# Shaping a nanobody interface against a DUF35 protein

The target is a DUF35 domain-containing protein from Alphaproteobacteria. Its site spans strands and neighbouring loops, mixing hydrophobic side chains, charged groups and exposed backbone.

Target sequence: MNHHMRLKYTLPEGDLMHYFAALHRGDALASECSSCGDVAYPARVLCRICGSESVGWVNLSGKATVVQRVDGRNSSYALVRFTGADTLSTVALINPSSQVSTGQLSMPPADRPGLWLTLDKILKEDAHV

Starting nanobody (VHH) sequence: EVQLVESGGGLVQPGGSLRLSCAASGFTYSIRRMSWVRQAPGKGLEWIGRIYVGGETEYNPSLQSLVTISRDNSKNTLYLQMNSLRAEDTATYYCARDRYASPLSARYWGQGTTVTVSS

The predicted pose of the binder on its target:
């Protein structure tokens, strides 16, 4: 998987360009199969379940729940489910020091492509003035 | 052939509880997001909620305190638990294979089961 992320994509450019444009805006644009209803994020041009090419676009909120997390010395990643998706996604974490298991899709950092999630903050602001 | 068959409807008193079931066949149930929809007499369709493969749920905010959706993938069965029923909950209740973008336009529906809430 990581090798494909470093190489030029071999997938058709047309339909996935909408997904990538949305991602760069911080928007979670998913695909929903018109035949069977499967919602995939990241988006797919072929349904992973039935192979149909009839996919529509749906905007997800970008909220996600962490299923499993892996922390390395220099990077942290998570397996998450975006609300609305039937798939799981691997994301990098913007703020790995957070303990919260929910988050929001983020714009990718400059020159660091891929899926990035900012974990939600625990509300602790009884503002100490 | 995809089939969804609801059951468990009937007459119930106000304040009562009822659990509806939906038996699924003709597709791989355990990988499908499912939903419940209802239609009161003379009214339009109303989305109740959905349940994802992993068991997470989303509800219509107006119904969230009254309903719980669950699933048993080993039995290919979807459930709707309804509590504190009121007369306005009288409706035909349908299970469906969920459509995220258009929940009321699902391609596969059951025949419905009728719940009547009356004294």
């Amino acid at each position: 998987m990581n090798h494909h992320m470093r190489l030029k994509y071999t997938l058709p450019e047309g339909d996935l360009m909408h997904y990538f444009a949305a991602l760069h805006r911080g928007d979670a644009l998913a695909s929903e199969c018109s035949s069977c209803g499967d919602v995939a994020y990241p988006a797919r041009v072929l349904c992973r379940i039935c192979g149909s090419e009839s996919v529509g676009w749906v905007n997800l909120s970008g909220k996600a729940t962490v299923v499993q997390r892996v922390d390395g010395r220099n990077s942290s990643y998570a397996l998450v489910r975006f609300t609305g998706a039937d798939t799981l996604s691997t994301v990098a974490l913007i703020n790995p020091s957070s303990q919260v298991s929910t988050g929001q899709l983020s714009m990718p950092p400059a020159d660091r492509p891929g899926l990035w999630l900012t974990l939600d903050k625990i509300l602790k602001e009884d503002a100490h003035v | 052939e995809v089939q969804l068959v609801e059951s468990g409807g009937g007459l119930v008193q106000p304040g009562g509880s009822l659990r509806l079931s939906c038996a699924a066949s003709g597709f791989t149930y355990s990988i499908r997001r499912m939903s419940w929809v209802r239609q009161a007499p003379g009214k339009g369709l109303e989305w109740i909620g959905r349940i994802y493969v992993g068991g997470e749920t989303e509800y219509n905010p107006s119904l969230q305190s009254l309903v719980t959706i669950s699933r048993d993938n080993s039995k290919n069965t979807l459930y709707l638990q309804m509590n504190s029923l009121r007369a306005e909950d009288t409706a035909t209740y349908y299970c469906a294979r969920d459509r995220y973008a258009s929940p009321l336009s699902a391609r596969y529906w059951g025949q419905g089961t009728t719940v009547t809430v009356s004294s």

All structures and binding outcomes here are computed, so experiments might show something different. Numbering is sequential along each chain, with no antibody scheme. Each design is built on and compared with the best so far, called the reference, which is initially the starting nanobody.

## CDR1 and CDR3 around target Glu32

Is the tyrosine 100 to glycine design worth pursuing for binding?

Result: No, it is predicted to bind far worse. In the binder's CDR3, Tyr100 rests against target Val39, Val58, Leu60 and Gly84, while its backbone hydrogen bonds to target Glu32. Glycine leaves the binder without a reliable placement, probably because nothing remains to cover that hydrophobic patch.

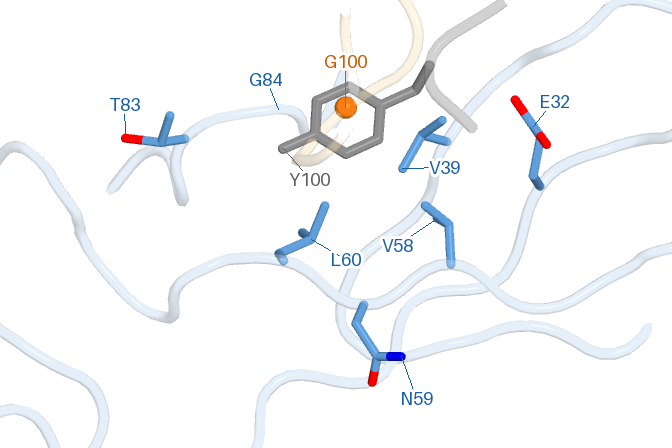
Tyrosine 100 to glycine, with the old side chain gray, the new residue orange and target residues, including Val39, Val58 and Leu60, blue. The close-ups each come from a single predicted structure, whose polar contacts are dashed; a bond that most other predictions lack is treated as absent in the text.

Should arginine 32 to lysine with tyrosine 100 to leucine be avoided?

Result: Yes, predicted binding drops. Binder Arg32, in CDR1, lies against target Cys36 and hydrogen bonds to its backbone. Lysine keeps the charge and leucine is hydrophobic, yet the modelled complex is uncertain. Shape may matter as well as chemical class, though either substitution could be responsible.

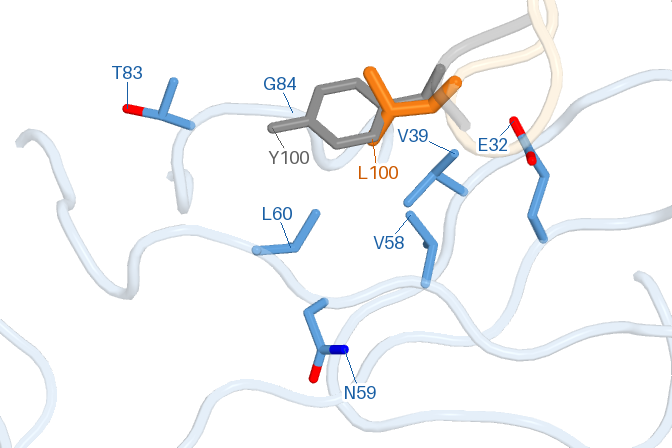
Tyrosine 100 to leucine beside target Val39, Val58 and Leu60.

What is the expected effect of arginine 33 to lysine with alanine 101 to aspartate?

Result: The pair is expected to diminish binding greatly. Binder Arg33 forms salt bridges with target Glu32 and Asp86 and hydrogen bonds to the Gly37 backbone. The backbone of binder Ala101 also bonds to Glu32. No dependable arrangement emerges for this design: lysine may not reproduce arginine's network, and aspartate may repel Glu32.

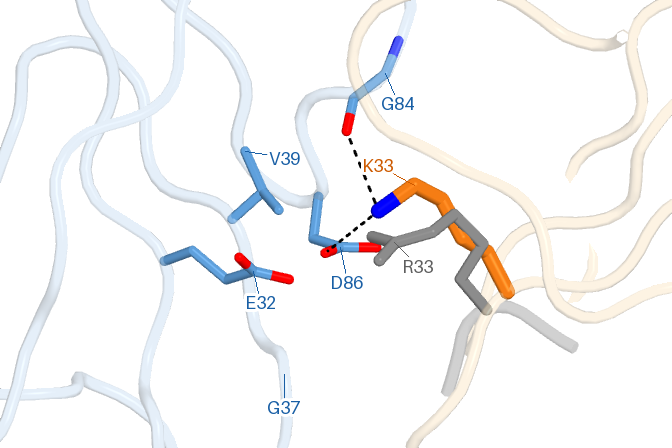
Arginine 33 to lysine near target Glu32, Gly37 and Asp86.

Is arginine 33 to tyrosine with arginine 107 to aspartate worth pursuing?

Result: No, modelled binding is far worse. Tyrosine cannot make the salt bridges of binder Arg33, whereas binder Arg107 only grazes target Ser35. That makes position 33 the likelier cause, but the substitutions come together and the new geometry is unreliable.

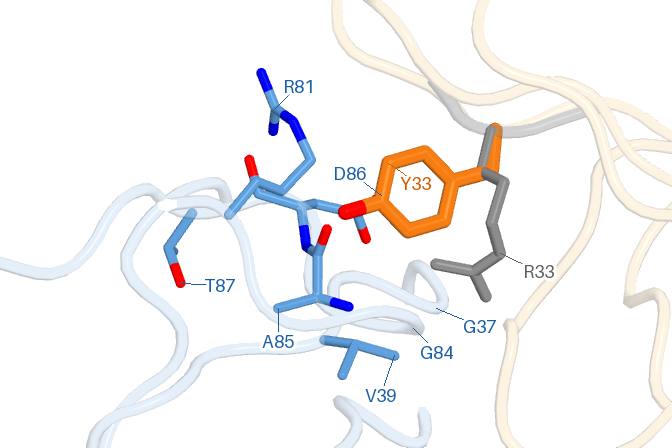
Arginine 33 to tyrosine, overlaid on the reference pose, near target Gly37, Val39 and Asp86.

## The target's Cys36 loop and its surroundings

Should arginine 107 to leucine be avoided?

Result: No, it boosts predicted binding, and this design becomes the reference. Binder Leu107 settles against target Cys36, where arginine merely brushed Ser35. A compact nonpolar side chain plausibly suits the cysteine, and the gain comes even though binder Arg99 stops packing against target Ser34.

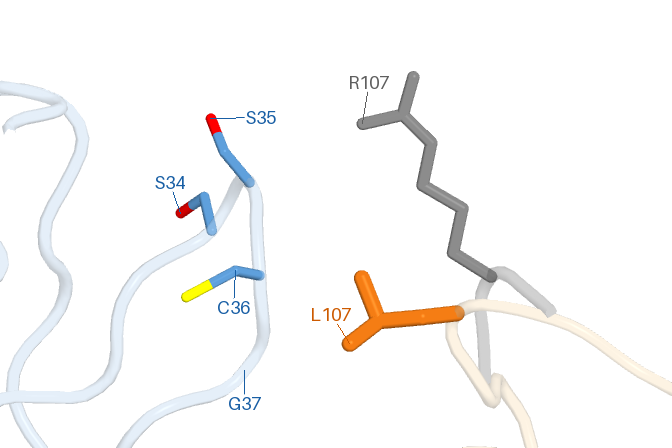
Arginine 107 to leucine beside target Ser35 and Cys36.

What is the expected effect of arginine 99 to leucine?

Result: It is expected to diminish binding sharply. In the reference, binder Arg99 only skims target Glu32 and Ser34. Leucine presses against Glu32, and binder Arg32 loses its hydrogen bond to the target Cys36 backbone. The cost may come from that lost bond or from crowding a charged group with a nonpolar one.

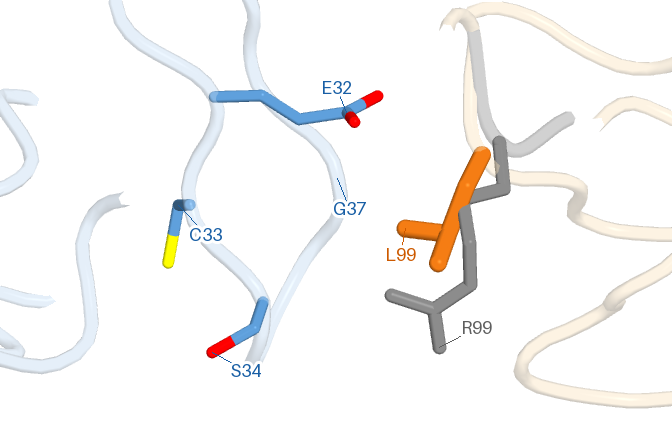
Arginine 99 to leucine near target Glu32 and Ser34.

Is arginine 32 to tyrosine with alanine 101 to valine worth pursuing?

Result: No, it is predicted to bind worse. Binder Tyr32 still touches target Cys36, but neither it nor binder Arg97 now hydrogen bonds to that backbone. Binder Val101 keeps its backbone bond and adds packing against target Glu32 and Val58, which apparently does not make up for the lost bonds.

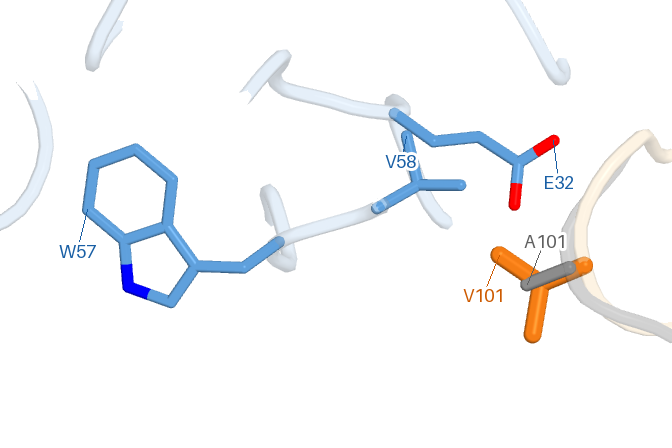
Alanine 101 to valine beside target Glu32, Trp57 and Val58.

Should tyrosine 100 to arginine with leucine 107 to tyrosine be avoided?

Result: Yes, predicted binding drops steeply. Binder Tyr100 and Leu107 cover the target's hydrophobic patch and Cys36, respectively, and without them the binder's position is uncertain. A charge on the patch, extra bulk by the cysteine, or both may be to blame.

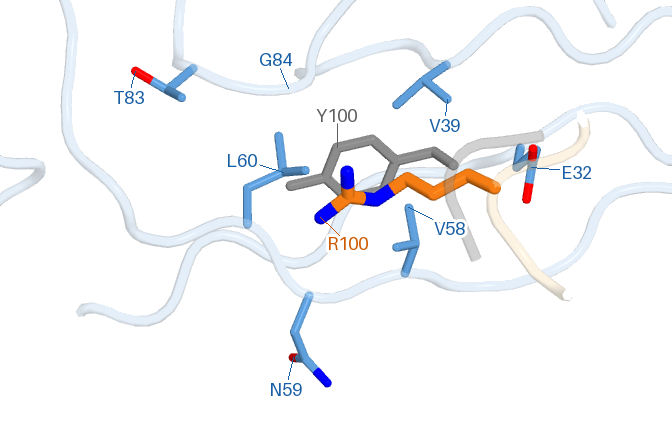
Tyrosine 100 to arginine near target Val39, Val58 and Leu60.

What is the expected effect of leucine 107 to tryptophan?

Result: It is expected to weaken binding greatly. Leucine's contact with target Cys36 disappears, and tryptophan finds no lasting replacement. Binder Arg32 also loses both its packing and its hydrogen bond with Cys36, suggesting that the large ring disturbs the fit around this loop.

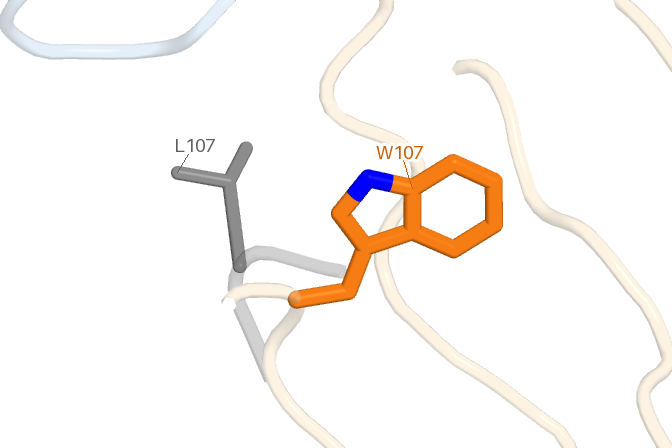
Leucine 107 to tryptophan, with the old binder overlaid on the new pose and no target residue close enough to draw.

## The target's hydrophobic patch and Gly84

Is arginine 99 to glycine with tyrosine 100 to glutamine worth pursuing?

Result: No, computed binding is far worse. The design gives up the light contacts of binder Arg99 and the ring of Tyr100, and it yields no trustworthy complex. Polar glutamine probably suits target Val39, Val58 and Leu60 poorly, while glycine may loosen CDR3.

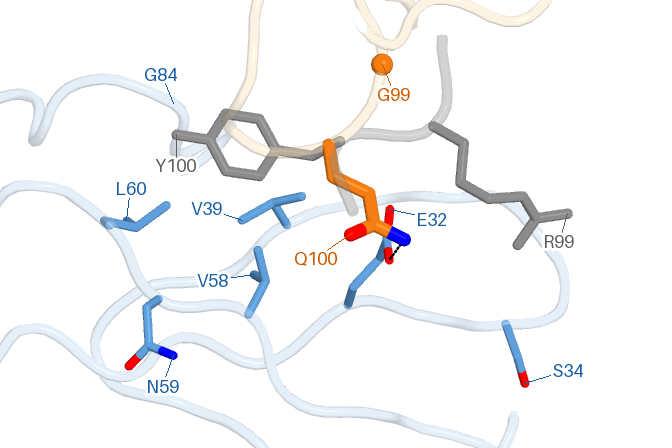
Arginine 99 to glycine and tyrosine 100 to glutamine near target Ser34, Val39 and Val58.

Should arginine 99 to asparagine with alanine 101 to tyrosine be avoided?

Result: Yes, predicted binding falls a long way. Both original binder residues sit by target Glu32, with Ala101 bonding to it through the backbone. Tyrosine may be too large there, but the new placement is too uncertain for contacts to explain the loss.

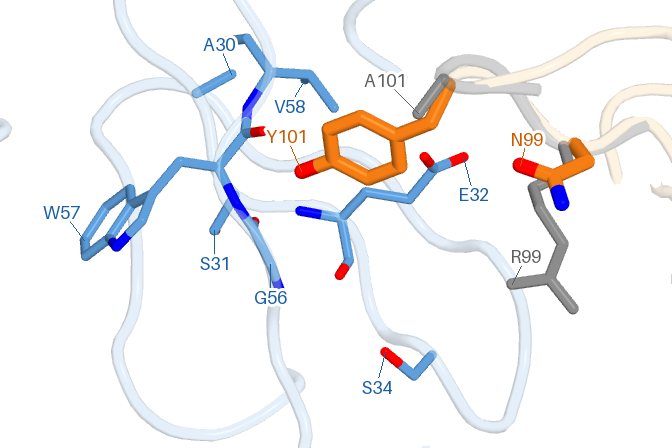
Arginine 99 to asparagine and alanine 101 to tyrosine, overlaid on the reference pose, near target Glu32, Ser34 and Val58.

What is the expected effect of tyrosine 52 to arginine with tyrosine 100 to glutamine?

Result: Binding is expected to be much weaker. Binder Tyr52, in CDR2, leans on target Gly84 and hydrogen bonds to its backbone, and binder Tyr100 meets the same glycine. The design has no well-defined docking, perhaps because flexible polar chains replace flat rings poorly.

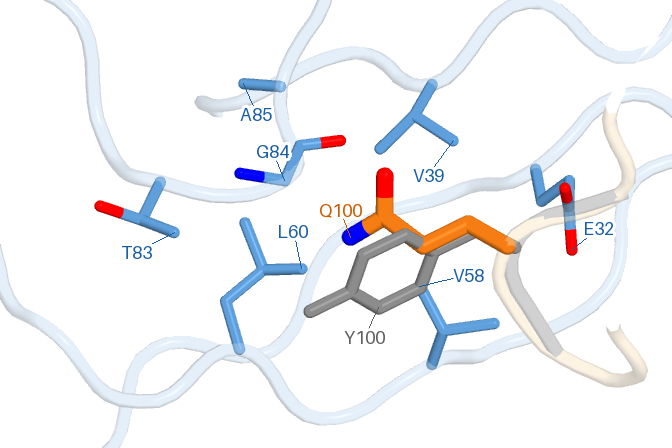
Tyrosine 100 to glutamine, overlaid on the reference pose, near target Val39, Leu60 and Gly84.

Is tyrosine 100 to proline worth pursuing?

Result: No, it is predicted to bind far worse. Proline lacks both the aromatic ring that covers the patch and the backbone NH that can donate a hydrogen bond to target Glu32. Either loss could explain why the binder cannot be placed reliably.

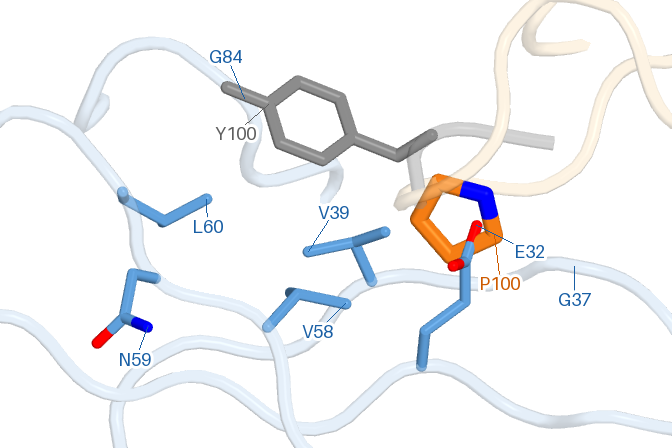
Tyrosine 100 to proline, overlaid on the reference pose, near target Glu32, Val39 and Val58.

## CDR2 beside target Arg81 and Leu88

Should glycine 54 to tyrosine with glutamate 56 to aspartate be avoided?

Result: No, the pair improves predicted binding and joins Leu107 in the new reference. Binder Gly54 has no stable contact, whereas Tyr54 lies against target Arg81 and Leu88. Binder Asp56 retains glutamate's salt bridge to Arg81. The added packing is a plausible cause, although neither substitution is tested alone.

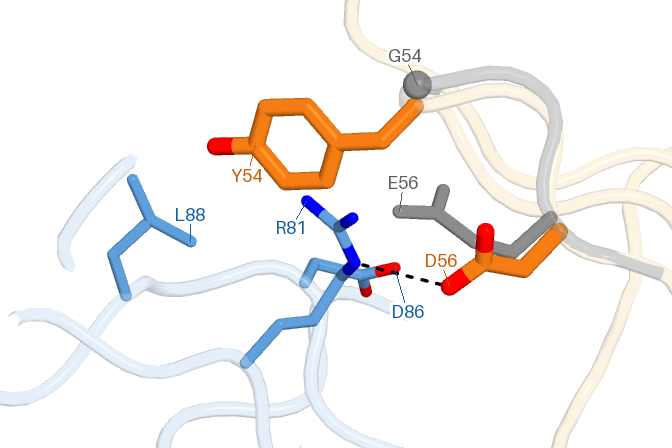
Glycine 54 to tyrosine and glutamate 56 to aspartate beside target Arg81, Asp86 and Leu88.

What is the expected effect of isoleucine 31 to methionine with tyrosine 54 to lysine?

Result: It is expected to diminish binding severely. Binder Ile31 nestles against target Ile49, which methionine hardly reaches. Binder Lys54 loses the ring's contacts with target Arg81 and Leu88, possibly in part through repulsion from the arginine. Both losses may contribute.

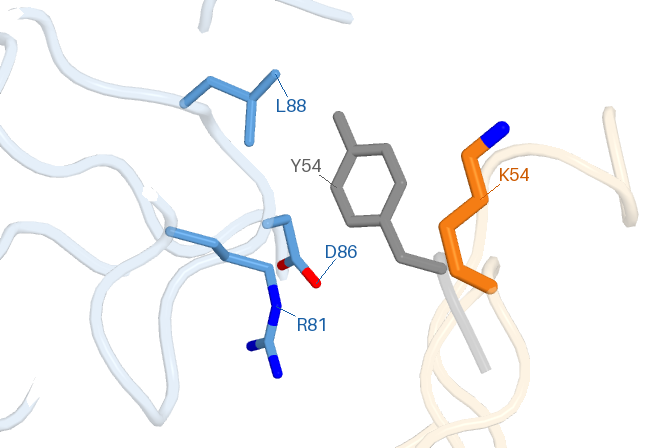
Tyrosine 54 to lysine near target Arg81, Asp86 and Leu88.

Is aspartate 56 to glutamine with arginine 97 to isoleucine worth pursuing?

Result: No, modelled binding is worse. The salt bridge from binder position 56 to target Arg81 and the hydrogen bond from position 97 to the target Cys36 backbone both fade to glancing contacts. Binder Ala101 gains packing against target Val58, seemingly too little to compensate.

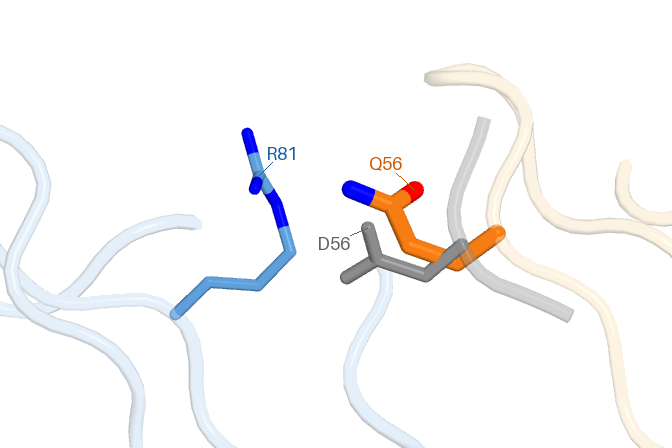
Aspartate 56 to glutamine beside target Arg81.

Should tyrosine 54 to tryptophan with alanine 101 to serine be avoided?

Result: No, predicted binding rises, and this design becomes the reference. Binder Trp54 keeps the contacts with target Arg81 and Leu88 and extends to Asp86 and Thr87. Binder Ser101 retains the backbone bond to target Glu32 and adds a side-chain hydrogen bond, while binder Arg33 loses its salt bridge to that glutamate. The broader ring, the hydroxyl or both may account for the gain.

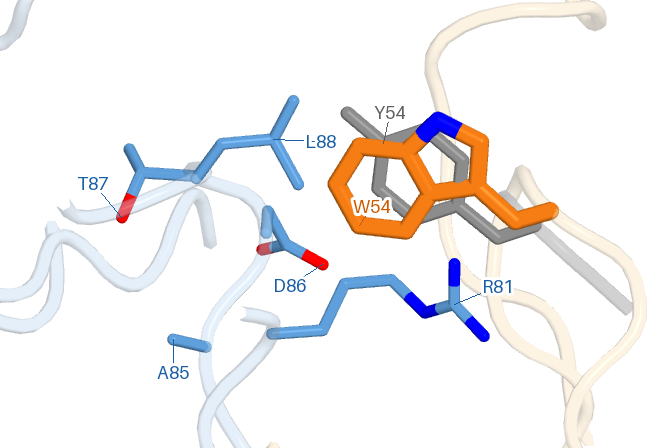
Tyrosine 54 to tryptophan beside target Arg81, Asp86, Thr87 and Leu88.

## The whole interface

The best design overall carries glycine 54 to tryptophan, glutamate 56 to aspartate, alanine 101 to serine and arginine 107 to leucine. It is predicted to bind far better than the start, with a confidently modelled interface.

Final sequence: EVQLVESGGGLVQPGGSLRLSCAASGFTYSIRRMSWVRQAPGKGLEWIGRIYVWGDTEYNPSLQSLVTISRDNSKNTLYLQMNSLRAEDTATYYCARDRYSSPLSALYWGQGTTVTVSS

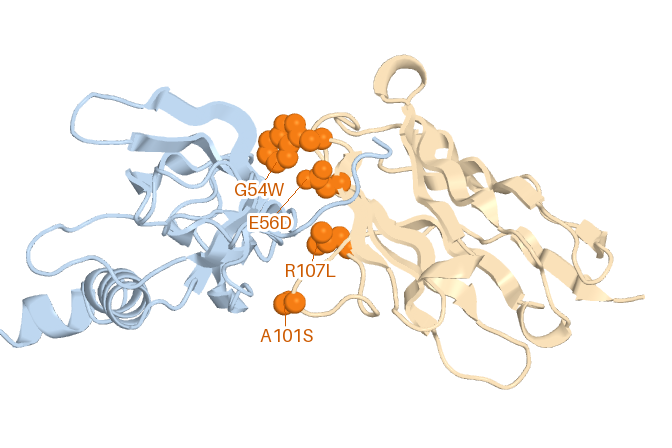
The final complex, with the target pale blue, the binder pale orange and side chains that differ from the start as orange spheres.

The predictions favor aromatic binder residues across the site: Tyr100 over target Val39, Val58 and Leu60, Tyr52 at Gly84, and Trp54 along Arg81 and Leu88. Medium-sized aliphatic side chains suit other contacts, with binder Ile31 at target Ile49 and binder Leu107 at Cys36.

For polar contacts, they favor binder Arg32 and Arg97 at the target Cys36 backbone, Arg33 at target Gly37 and Asp86, an acid at position 56 facing target Arg81, and a small residue such as serine at 101 beside target Glu32. Binder Arg99 is worth keeping despite its light contact.

The clearest binder substitutions to avoid, each unfavorable alone in the predictions, are glycine or proline at 100, leucine at 99 and tryptophan at 107. Paired substitutions also argue, less directly, against replacing the hydrogen-bonding arginines, putting lysine at 54, or putting an acidic or bulky side chain at 101.